# Antibody Fv variants against a DUF2750 domain-containing protein

The target, a DUF2750 domain-containing protein from Gammaproteobacteria: MTYKLNDKQFESIQKLADHERYDYFLKKVADWEEIWSLHSPEGWVELSSSDGEECLPIWPHPDFAKAWAVDDWSDCQPKAITLEVWLERWTPGLERDNTMLAVFPVDEEEGLVVAPSELKEAILGELEQG

The starting Fv: VH: QVQLQESGPGLVKPSETLSLTCTVSGFNITYNHLHWVRQAPGKGLEWLGVIGVRGRTHYNTPFTSRLTISVDTSKNQFSLKLSSVTAADTAVYYCARREQGRLGHWGQGTLVTVSS VL: EIVLTQSPDFQSVTPKEKVTITCRASQSIDSNLHWYQQKPDQSPKLLIKHASTLESGIPSRFSGSGSGTDFTLTINSLEAEDAATYYCQQKDGKRLTFGQGTKLEIK

Computed backbone of the complex, before any changes:
């Protein structure tokens, strides 16, 4: 079960700058212990960053992921990964595959693009504080 | 399956140190917040403290001078030491795992009696 | 520091009654309040999380409501096995706070 997200929060958070959405992502993931991405019949969605890097898009809530999944992505569904599985299994796997992370994309804005190990350290930092 | 179990001596003499261990399984101890809570006979639940990611601790204010919580990841254990005990420290001691701001899994508890 | 105050401290109840227990926070905690049931000689068990969401396996006669500072746990048709002590709990930073407890006994 994930946190409740009303219409006003949904709209206002999507208007945040990339670094603000990144900070929001870290706080929600640390509190609710889930990371959301998009899954299709073909597998997990992967993108190319503006720098040409293979990226996995990730969100703190399924509503944000679903809202992003329009047009060519409309057959994709949000799917959660538990934080422990993310830190233990996904992070090393993504590192092996040289897959970057696009954190909280909104429309054409890809969000901050970070390495899996960088995200892991940032999440661990949030977990340390709370 | 998530499990926690307390162990340690059931009897401790006044002025000595109460020492308990919680053995855990079914989750990665290094990515979790692990709490100690106690309950004196006939009384309510009293939060003692937490050890979390990278060994960071936070103790309830009355216990800051006497309480140490530590973790041994190689043994899947975390521990409580409470120094200079008195009869007021007689209680059932619980270990528990934090899950989204609440304690979702608890040990069965162990009674510690402080008596001569 | 946030203080949780439960009411009543003790209540003698009859099976099939509707029972209401309250928890007041000294300042707003949004919906971040959790309820536990503790039967005699047992560890506490999580009943309700985030004010109103039943934990898996908890009977539907239990419900929770409230946000901000005022929270309620309701047992719609009390059963004998519901005789227990109930605690509310919140988290502020790394600190957990429990209410003082509400003991329910069967008449």
């Amino acid at each position: 079960m994930t946190y409740k997200l009303n219409d006003k929060q949904f709209e206002s958070i999507q208007k945040l700058a990339d670094h603000e959405r990144y900070d929001y992502f870290l706080k929600k993931v640390a509190d609710w212990e889930e990371i959301w991405s998009l899954h299709s019949p073909e597998g997990w969605v992967e993108l190319s960053s503006s720098d040409g890097e293979e990226c996995l898009p990730i969100w703190p809530h399924p509503d944000f992921a679903k809202a992003w999944a329009v047009d060519d992505w409309s057959d994709c569904q949000p799917k959660a990964i538990t934080l422990e599985v993310w830190l233990e299994r996904w992070t090393p796997g993504l590192e092996r595959d040289n897959t970057m992370l696009a954190v909280f994309p909104v429309d054409e804005e890809e969000g901050l693009v970070v390495a899996p190990s960088e995200l892991k350290e940032a999440i661990l930092g949030e977990l340390e504080q709370g | 399956q998530v499990q926690l179990q307390e162990s340690g001596p059931g009897l401790v003499k006044p002025s000595e140190t109460l020492s308990l261990t919680c053995t855990v399984s079914g989750f990665n101890i290094t990515y979790n917040h692990l709490h100690w809570v106690r309950q004196a006979p006939g009384k309510g639940l009293e939060w003692l403290g937490v050890i979390g990611v990278r060994g960071r601790t936070h103790y309830n204010t009355p216990f800051t001078s006497r309480l140490t919580i530590s973790v041994d990841t190689s043994k899947n254990q975390f521990s409580l030491k409470l120094s200079s005990v008195t009869a007021a420290d007689t209680a059932v001691y619980y270990c528990a795992r934090r899950e989204q701001g609440r304690l979702g899994h608890w040990g069965q508890g162990t009674l510690v009696t402080v008596s001569s | 520091e946030i203080v949780l105050t439960q009411s009543p401290d003790f209540q003698s109840v009859t099976p099939k009654e509707k029972v209401t227990i309250t928890c007041r926070a000294s300042q707003s905690i949004d919906s971040n309040l959790h309820w536990y049931q503790q039967k005699p000689d047992q560890s506490p068990k999580l009943l309700i999380k985030h004010a109103s969401t039943l934990e898996s396996g908890i009977p539907s006669r239990f419900s929770g409501s409230g946000s901000g500072t005022d929270f309620t746990l309701t047992i719609n048709s009390l059963e004998a096995e519901d005789a227990a002590t109930y605690y509310c709990q919140q988290k502020d930073g790394k600190r957990l706070t429990f209410g003082q407890g509400t003991k329910l006994e069967i008449k």

The modelled site has two main parts. The heavy chain's first two CDRs face helical target residues, including the nonpolar L87, L124 and L127 and the charged E84, E88, K120, E121 and E128. CDR-L2 and CDR-H3 meet a second patch around M1 and W32. CDR-H3 and CDR-L3 also reach the terminal G130.

Binder residues carry H: or L: for the heavy or light chain, and target residues have no prefix. Numbering is sequential along each chain. Each design mutates the template, meaning the best design so far. All structures and binding outcomes are computational predictions, and none has been measured.

## 1. H:R56M

H:R56M yields a binder predicted to grip the target more firmly than the starting Fv. Arginine and methionine both lie against E128 at this CDR-H2 position, so the contacts alone do not explain the gain. The arginine forms no salt bridge there, which suggests its charge is dispensable. This design becomes the template.

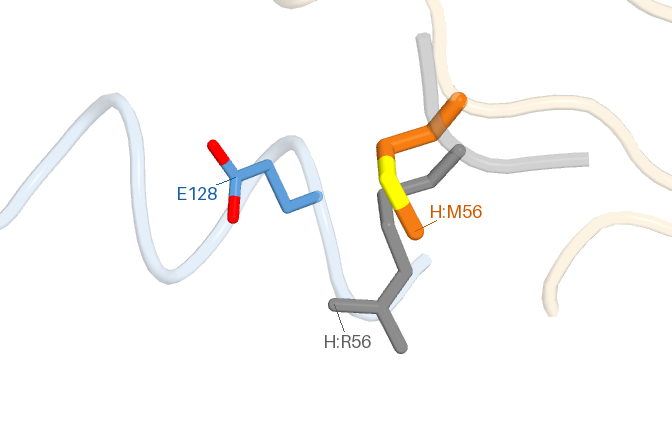
H:R56M beside E128, with the old side chain in gray, the new one in orange and the target in blue. Throughout, dashed lines are the polar contacts of just the one model drawn; the text follows the consensus of the predictions, so the two can differ.

## 2. L:G93Y

Predicted binding under L:G93Y is severely impaired. The CDR-L3 glycine only grazes G130, and with tyrosine the complex cannot be modelled reliably. The loop may lack room for a ring, or may need glycine's backbone freedom. Glycine stays.

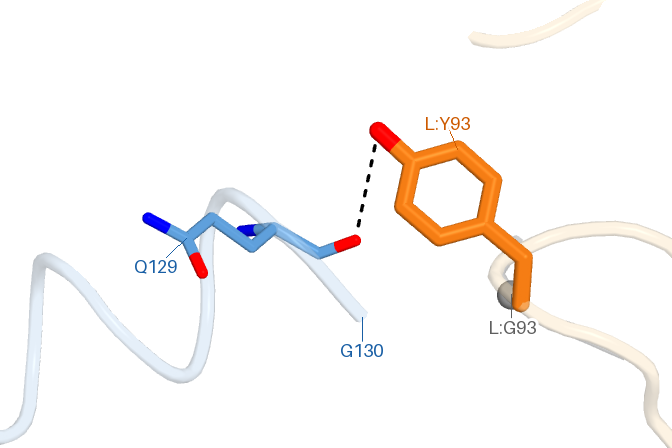
L:G93Y with target residues Q129 and G130.

## 3. H:Y31L

H:Y31L is expected to destabilize the complex. The CDR-H1 tyrosine rests against E84, L87 and E88 and hydrogen-bonds to K120. Leucine, shorter and without a hydroxyl, keeps only the L87 contact, which probably accounts for the loss. Elsewhere, H:Q100 gains contact with E33 but loses its hydrogen bond to the M1 backbone. The template is unchanged.

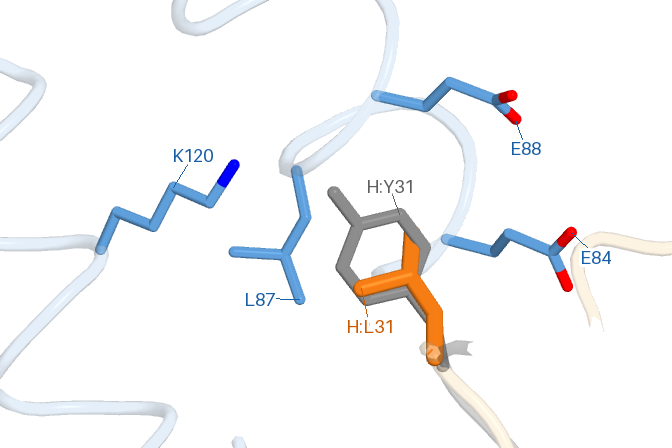
H:Y31L among target residues E84, L87, E88 and K120.

## 4. L:H50R

Against the template, L:H50R is predicted to lose heavily on binding. The CDR-L2 histidine sits against M1 and W32, while the arginine variant has no dependable placement on the target. A long, charged side chain may be a poor substitute for a compact ring between these largely nonpolar partners. Histidine is retained.

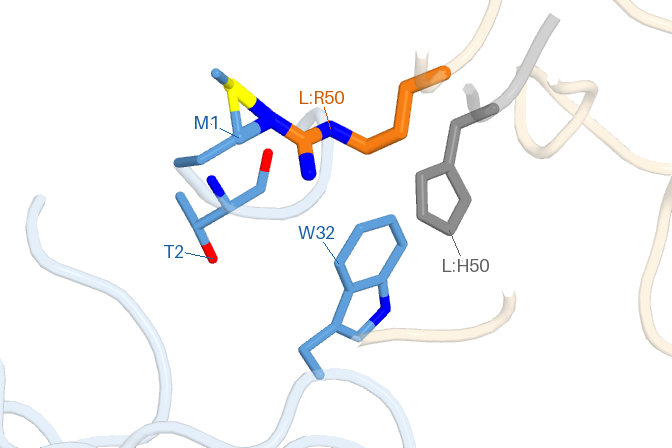
L:H50R with target residues M1, T2 and W32.

## 5. L:T53L

The L:T53L variant loses predicted affinity. Threonine in CDR-L2 contacts M1, whereas leucine merely brushes W32. M1 also loses its contact with L:H50 and its backbone hydrogen bond to H:Q100, although H:Q100 picks up E33. The larger side chain appears to disturb the fit around the target's N-terminus, and it is not kept.

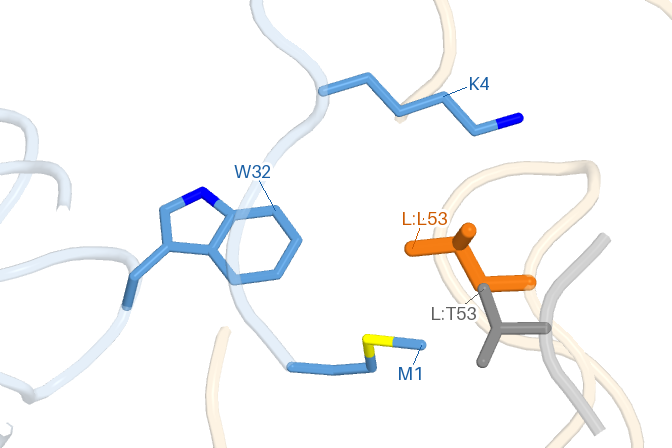
L:T53L with target residues M1, K4 and W32.

## 6. L:H50I

L:H50I gives a binder expected to hold the target less firmly than the template. Isoleucine keeps the M1 and W32 contacts and adds K4. In addition, L:N32 meets W32, L:K91 forms a salt bridge with D31, and H:Q100 makes a backbone hydrogen bond with E33.

These additions do not explain the outcome. The cost may lie in removing the histidine ring, or in the accompanying loss of the hydrogen bond from H:R98 to the G130 backbone. The template stands.

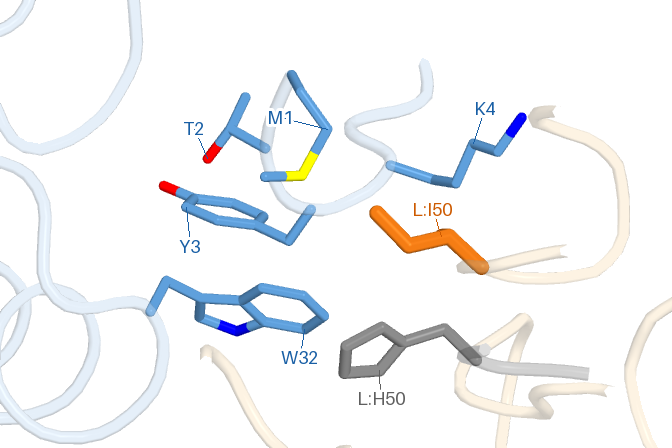
L:H50I beside target residues M1 through K4 and W32.

## 7. L:K49R

Computed binding is impaired under L:K49R. This framework lysine lies against M1, which arginine scarcely contacts. L:H50 and L:T53 also come away from M1, and H:Q100 loses its hydrogen bond to that backbone. Since the charge is conserved, side-chain shape seems to matter here. Lysine stays.

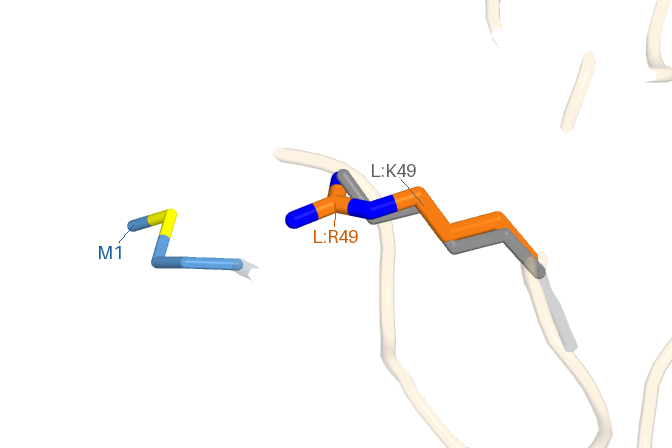
L:K49R next to target residue M1.

## 8. L:K49H

L:K49H is predicted to destabilize the complex greatly. In place of the lysine's contact with M1, there is no trustworthy bound arrangement to inspect. With arginine also unfavorable, the position may need lysine's slender, flexible chain. The mutation is dropped.

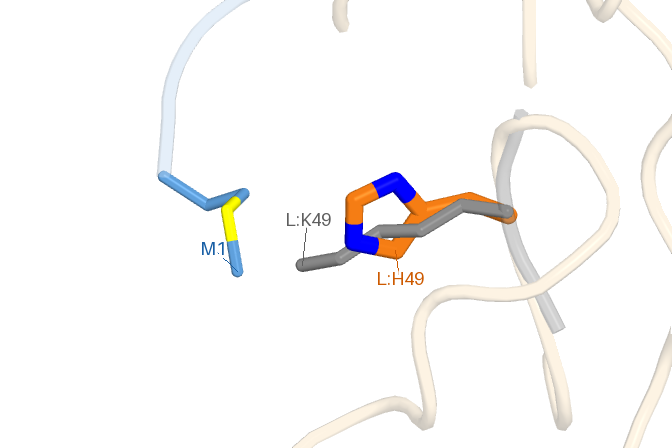
L:K49H next to target residue M1.

## 9. H:Y31Q

H:Y31Q falls far behind the template in predicted binding. Tyrosine spans E84, L87 and E88 and bonds to K120, but the glutamine variant cannot be placed with confidence. Glutamine can form hydrogen bonds, so polarity alone apparently cannot replace the ring's surface and reach. Tyrosine is retained.

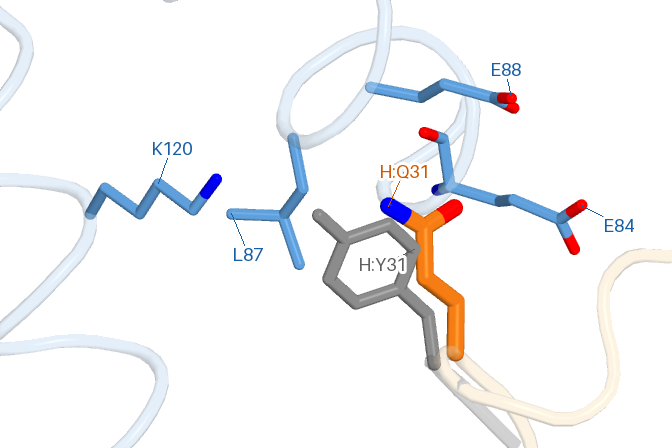
H:Y31Q laid onto the template's pose, with target residues E84, L87, E88 and K120.

## 10. H:V53F

The H:V53F variant suffers a large drop in predicted affinity. The CDR-H2 valine nestles against L124 and L127, and phenylalanine leaves the binding mode uncertain. Both side chains are hydrophobic, so the likely problem is bulk against the helix. Valine stays.

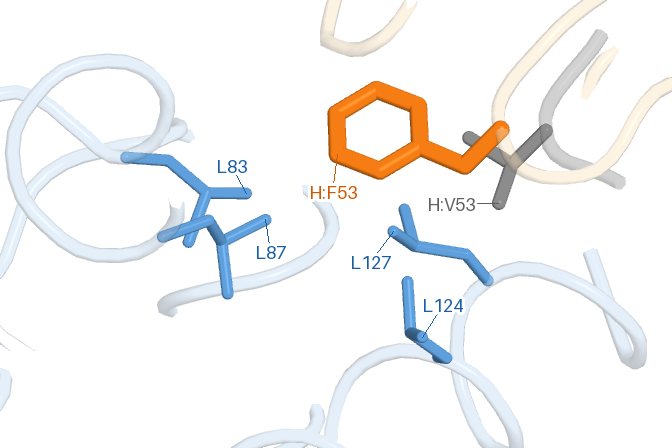
H:V53F with target residues L83, L87, L124 and L127.

## 11. L:S52D

L:S52D yields a binder predicted to grip the target much more firmly than the template. The CDR-L2 serine hardly reaches K4, whereas aspartate forms a salt bridge with it. H:Q100 also gains packing against M1 and a backbone hydrogen bond with E33. The new charge pair plausibly anchors the target's N-terminal segment. This design becomes the template, with H:R56M carried along.

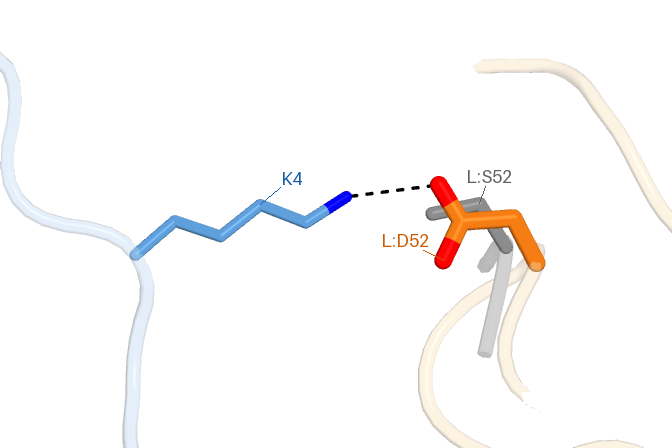
L:S52D beside target residue K4.

## 12. L:K91F

Modelled binding under L:K91F is sharply impaired. The CDR-L3 lysine makes only glancing contact with G130, yet the phenylalanine variant gives no reliable complex. So slight a contact does not explain so large a loss. The template is unchanged.

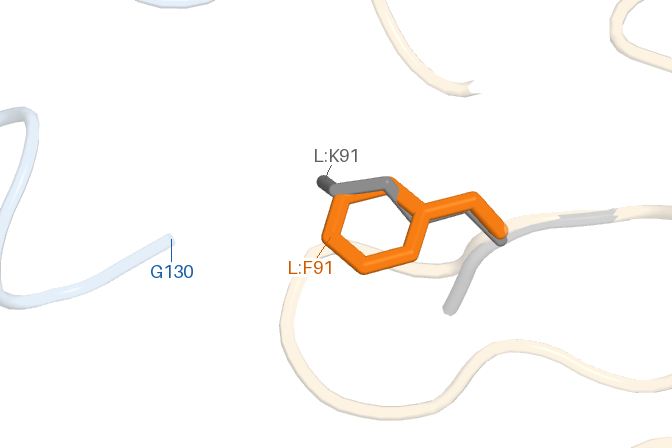
L:K91F laid onto the template's pose, near target residue G130.

## 13. H:Y31H

H:Y31H is expected to destabilize the complex severely. In the current template, tyrosine contacts L87, E88 and K120 and hydrogen-bonds to K120. With histidine, the bound geometry is uncertain. Together with leucine and glutamine, this suggests that the site favors tyrosine's combination of a broad ring and a far-reaching hydroxyl. Tyrosine stays.

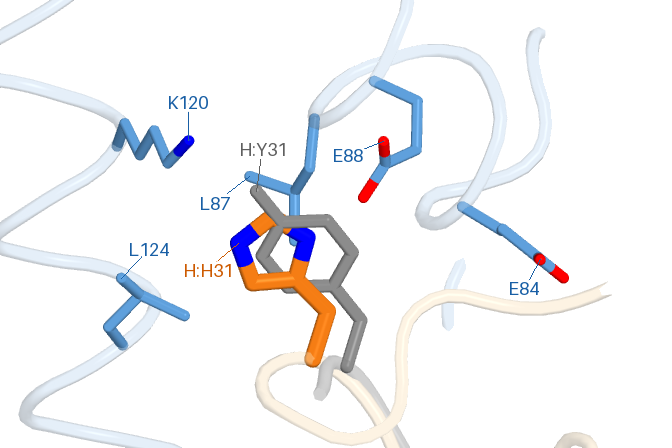
H:Y31H among target residues E84, L87, E88, K120 and L124.

## 14. L:K91T

Against the template, L:K91T loses by a wide margin on predicted binding. Lysine only skims G130, and threonine produces no convincing bound model. A small polar residue thus fares badly, as a large aromatic one does. Lysine's positive charge may matter near this acidic target surface, though the contacts do not establish it. Lysine is retained.

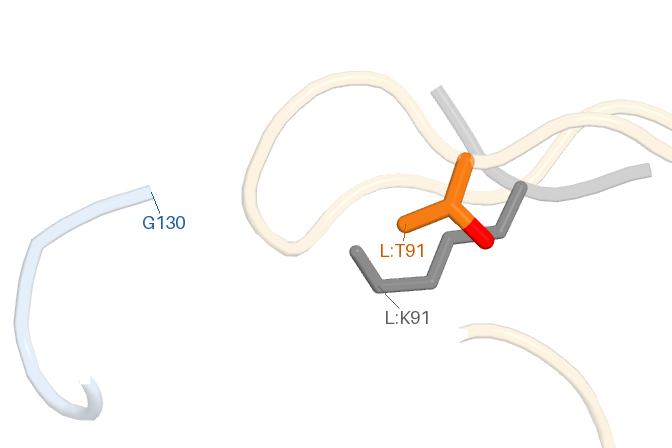
L:K91T near target residue G130.

## 15. L:K94N

The L:K94N variant gains predicted affinity. Asparagine preserves this CDR-L3 position's hydrogen bond to the E128 backbone while giving up lysine's packing against Q129 and G130. L:K91 now bonds to the G130 backbone in place of H:R98, and H:R54 loses its packing against E128. The shorter side chain may let the target's C-terminus settle more favorably. This design becomes the template.

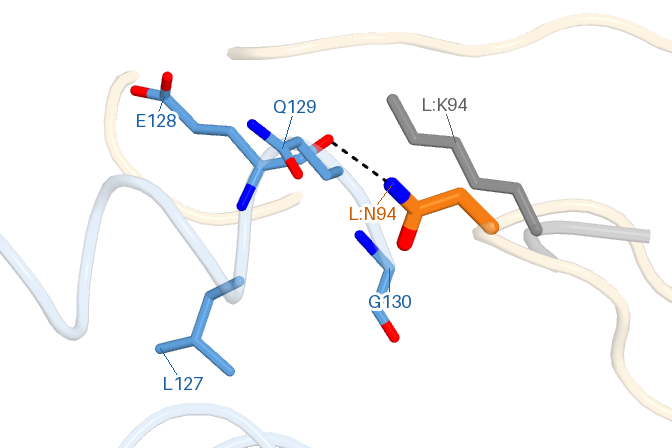
L:K94N with target residues L127, E128, Q129 and G130.

## 16. H:H33W

H:H33W gives a binder predicted to hold the target far less firmly than the template. The CDR-H1 histidine touches L127 and hydrogen-bonds to its backbone. Tryptophan contacts L83, E84, L87 and L127 but lacks that bond, and the binder shifts on the target.

H:R98 gains a salt bridge with E33, and H:Q100 touches E33 and bonds to E34. However, H:N28 loses its packing and backbone hydrogen bond with E84, and H:Y31 loses its bond to K120. The larger ring seems to push CDR-H1 out of register. Histidine stays.

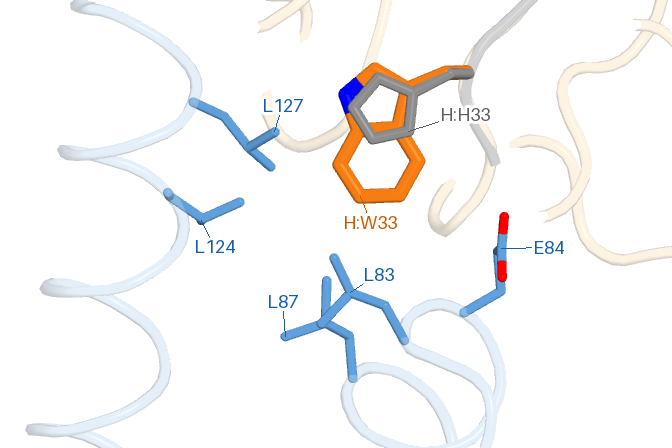
H:H33W with the old binder laid onto the new pose, showing target residues L83, E84, L87, L124 and L127.

## 17. L:T53M

Predicted binding is impaired under L:T53M. Methionine keeps threonine's contact with M1 and adds K4, but H:Q100 no longer packs against M1. As with leucine, a larger nonpolar residue here appears to unsettle other contacts with M1. Threonine is retained.

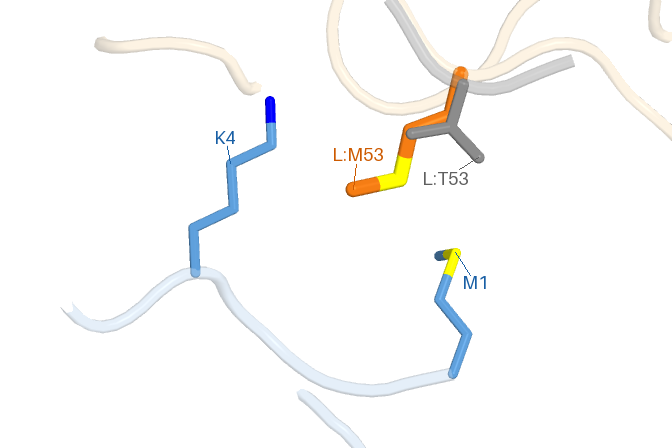
L:T53M beside target residues M1 and K4.

## The best design

The best design is H:R56M/L:S52D/L:K94N, from design 15. It is predicted to bind far better than the starting Fv, and its interface is modelled with confidence.

Its sequence: VH: QVQLQESGPGLVKPSETLSLTCTVSGFNITYNHLHWVRQAPGKGLEWLGVIGVRGMTHYNTPFTSRLTISVDTSKNQFSLKLSSVTAADTAVYYCARREQGRLGHWGQGTLVTVSS VL: EIVLTQSPDFQSVTPKEKVTITCRASQSIDSNLHWYQQKPDQSPKLLIKHADTLESGIPSRFSGSGSGTDFTLTINSLEAEDAATYYCQQKDGNRLTFGQGTKLEIK

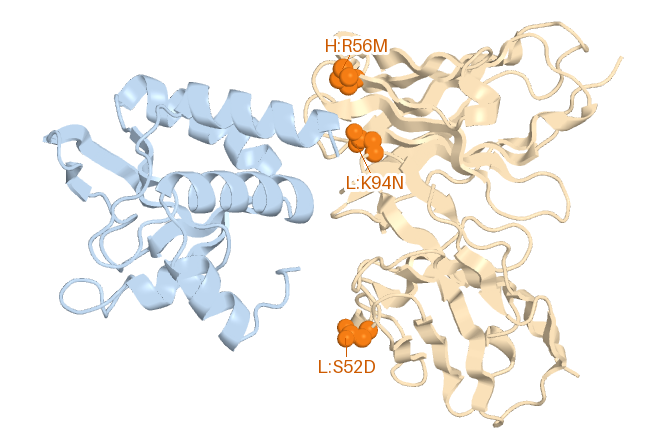
The final complex, with the target in pale blue, the binder in pale orange and the H:R56M/L:S52D/L:K94N side chains as orange spheres.

## What the target wants from a binder

On the helical face, the predictions favor tyrosine at H:31 to cover L87 and E88 and bond to K120, histidine at H:33 to bond to the L127 backbone, and a compact valine at H:53 against L124 and L127. Methionine is preferred to arginine at H:56. H:R54 forms salt bridges with E121 and E128, and H:N28 and H:N32 bond to E84, though these positions are not varied.

Around the N-terminus, the largest predicted gain comes from an acidic residue at L:52 opposite K4. L:K49, L:H50 and L:T53 are best kept around M1, where H:Q100 also packs and bonds to the M1 and W32 backbones. At the C-terminus, the models favor lysine at L:91 and asparagine at L:94, which hydrogen-bond to the backbones of G130 and E128, respectively.

The predictions argue against large aromatics at H:33, H:53, L:91 and L:93, against longer nonpolar residues at L:53, and against replacing H:Y31. Even a charge-conserving change at L:49 is unfavorable. Extra contacts are a poor guide when they come at the expense of existing hydrogen bonds or the packing around M1.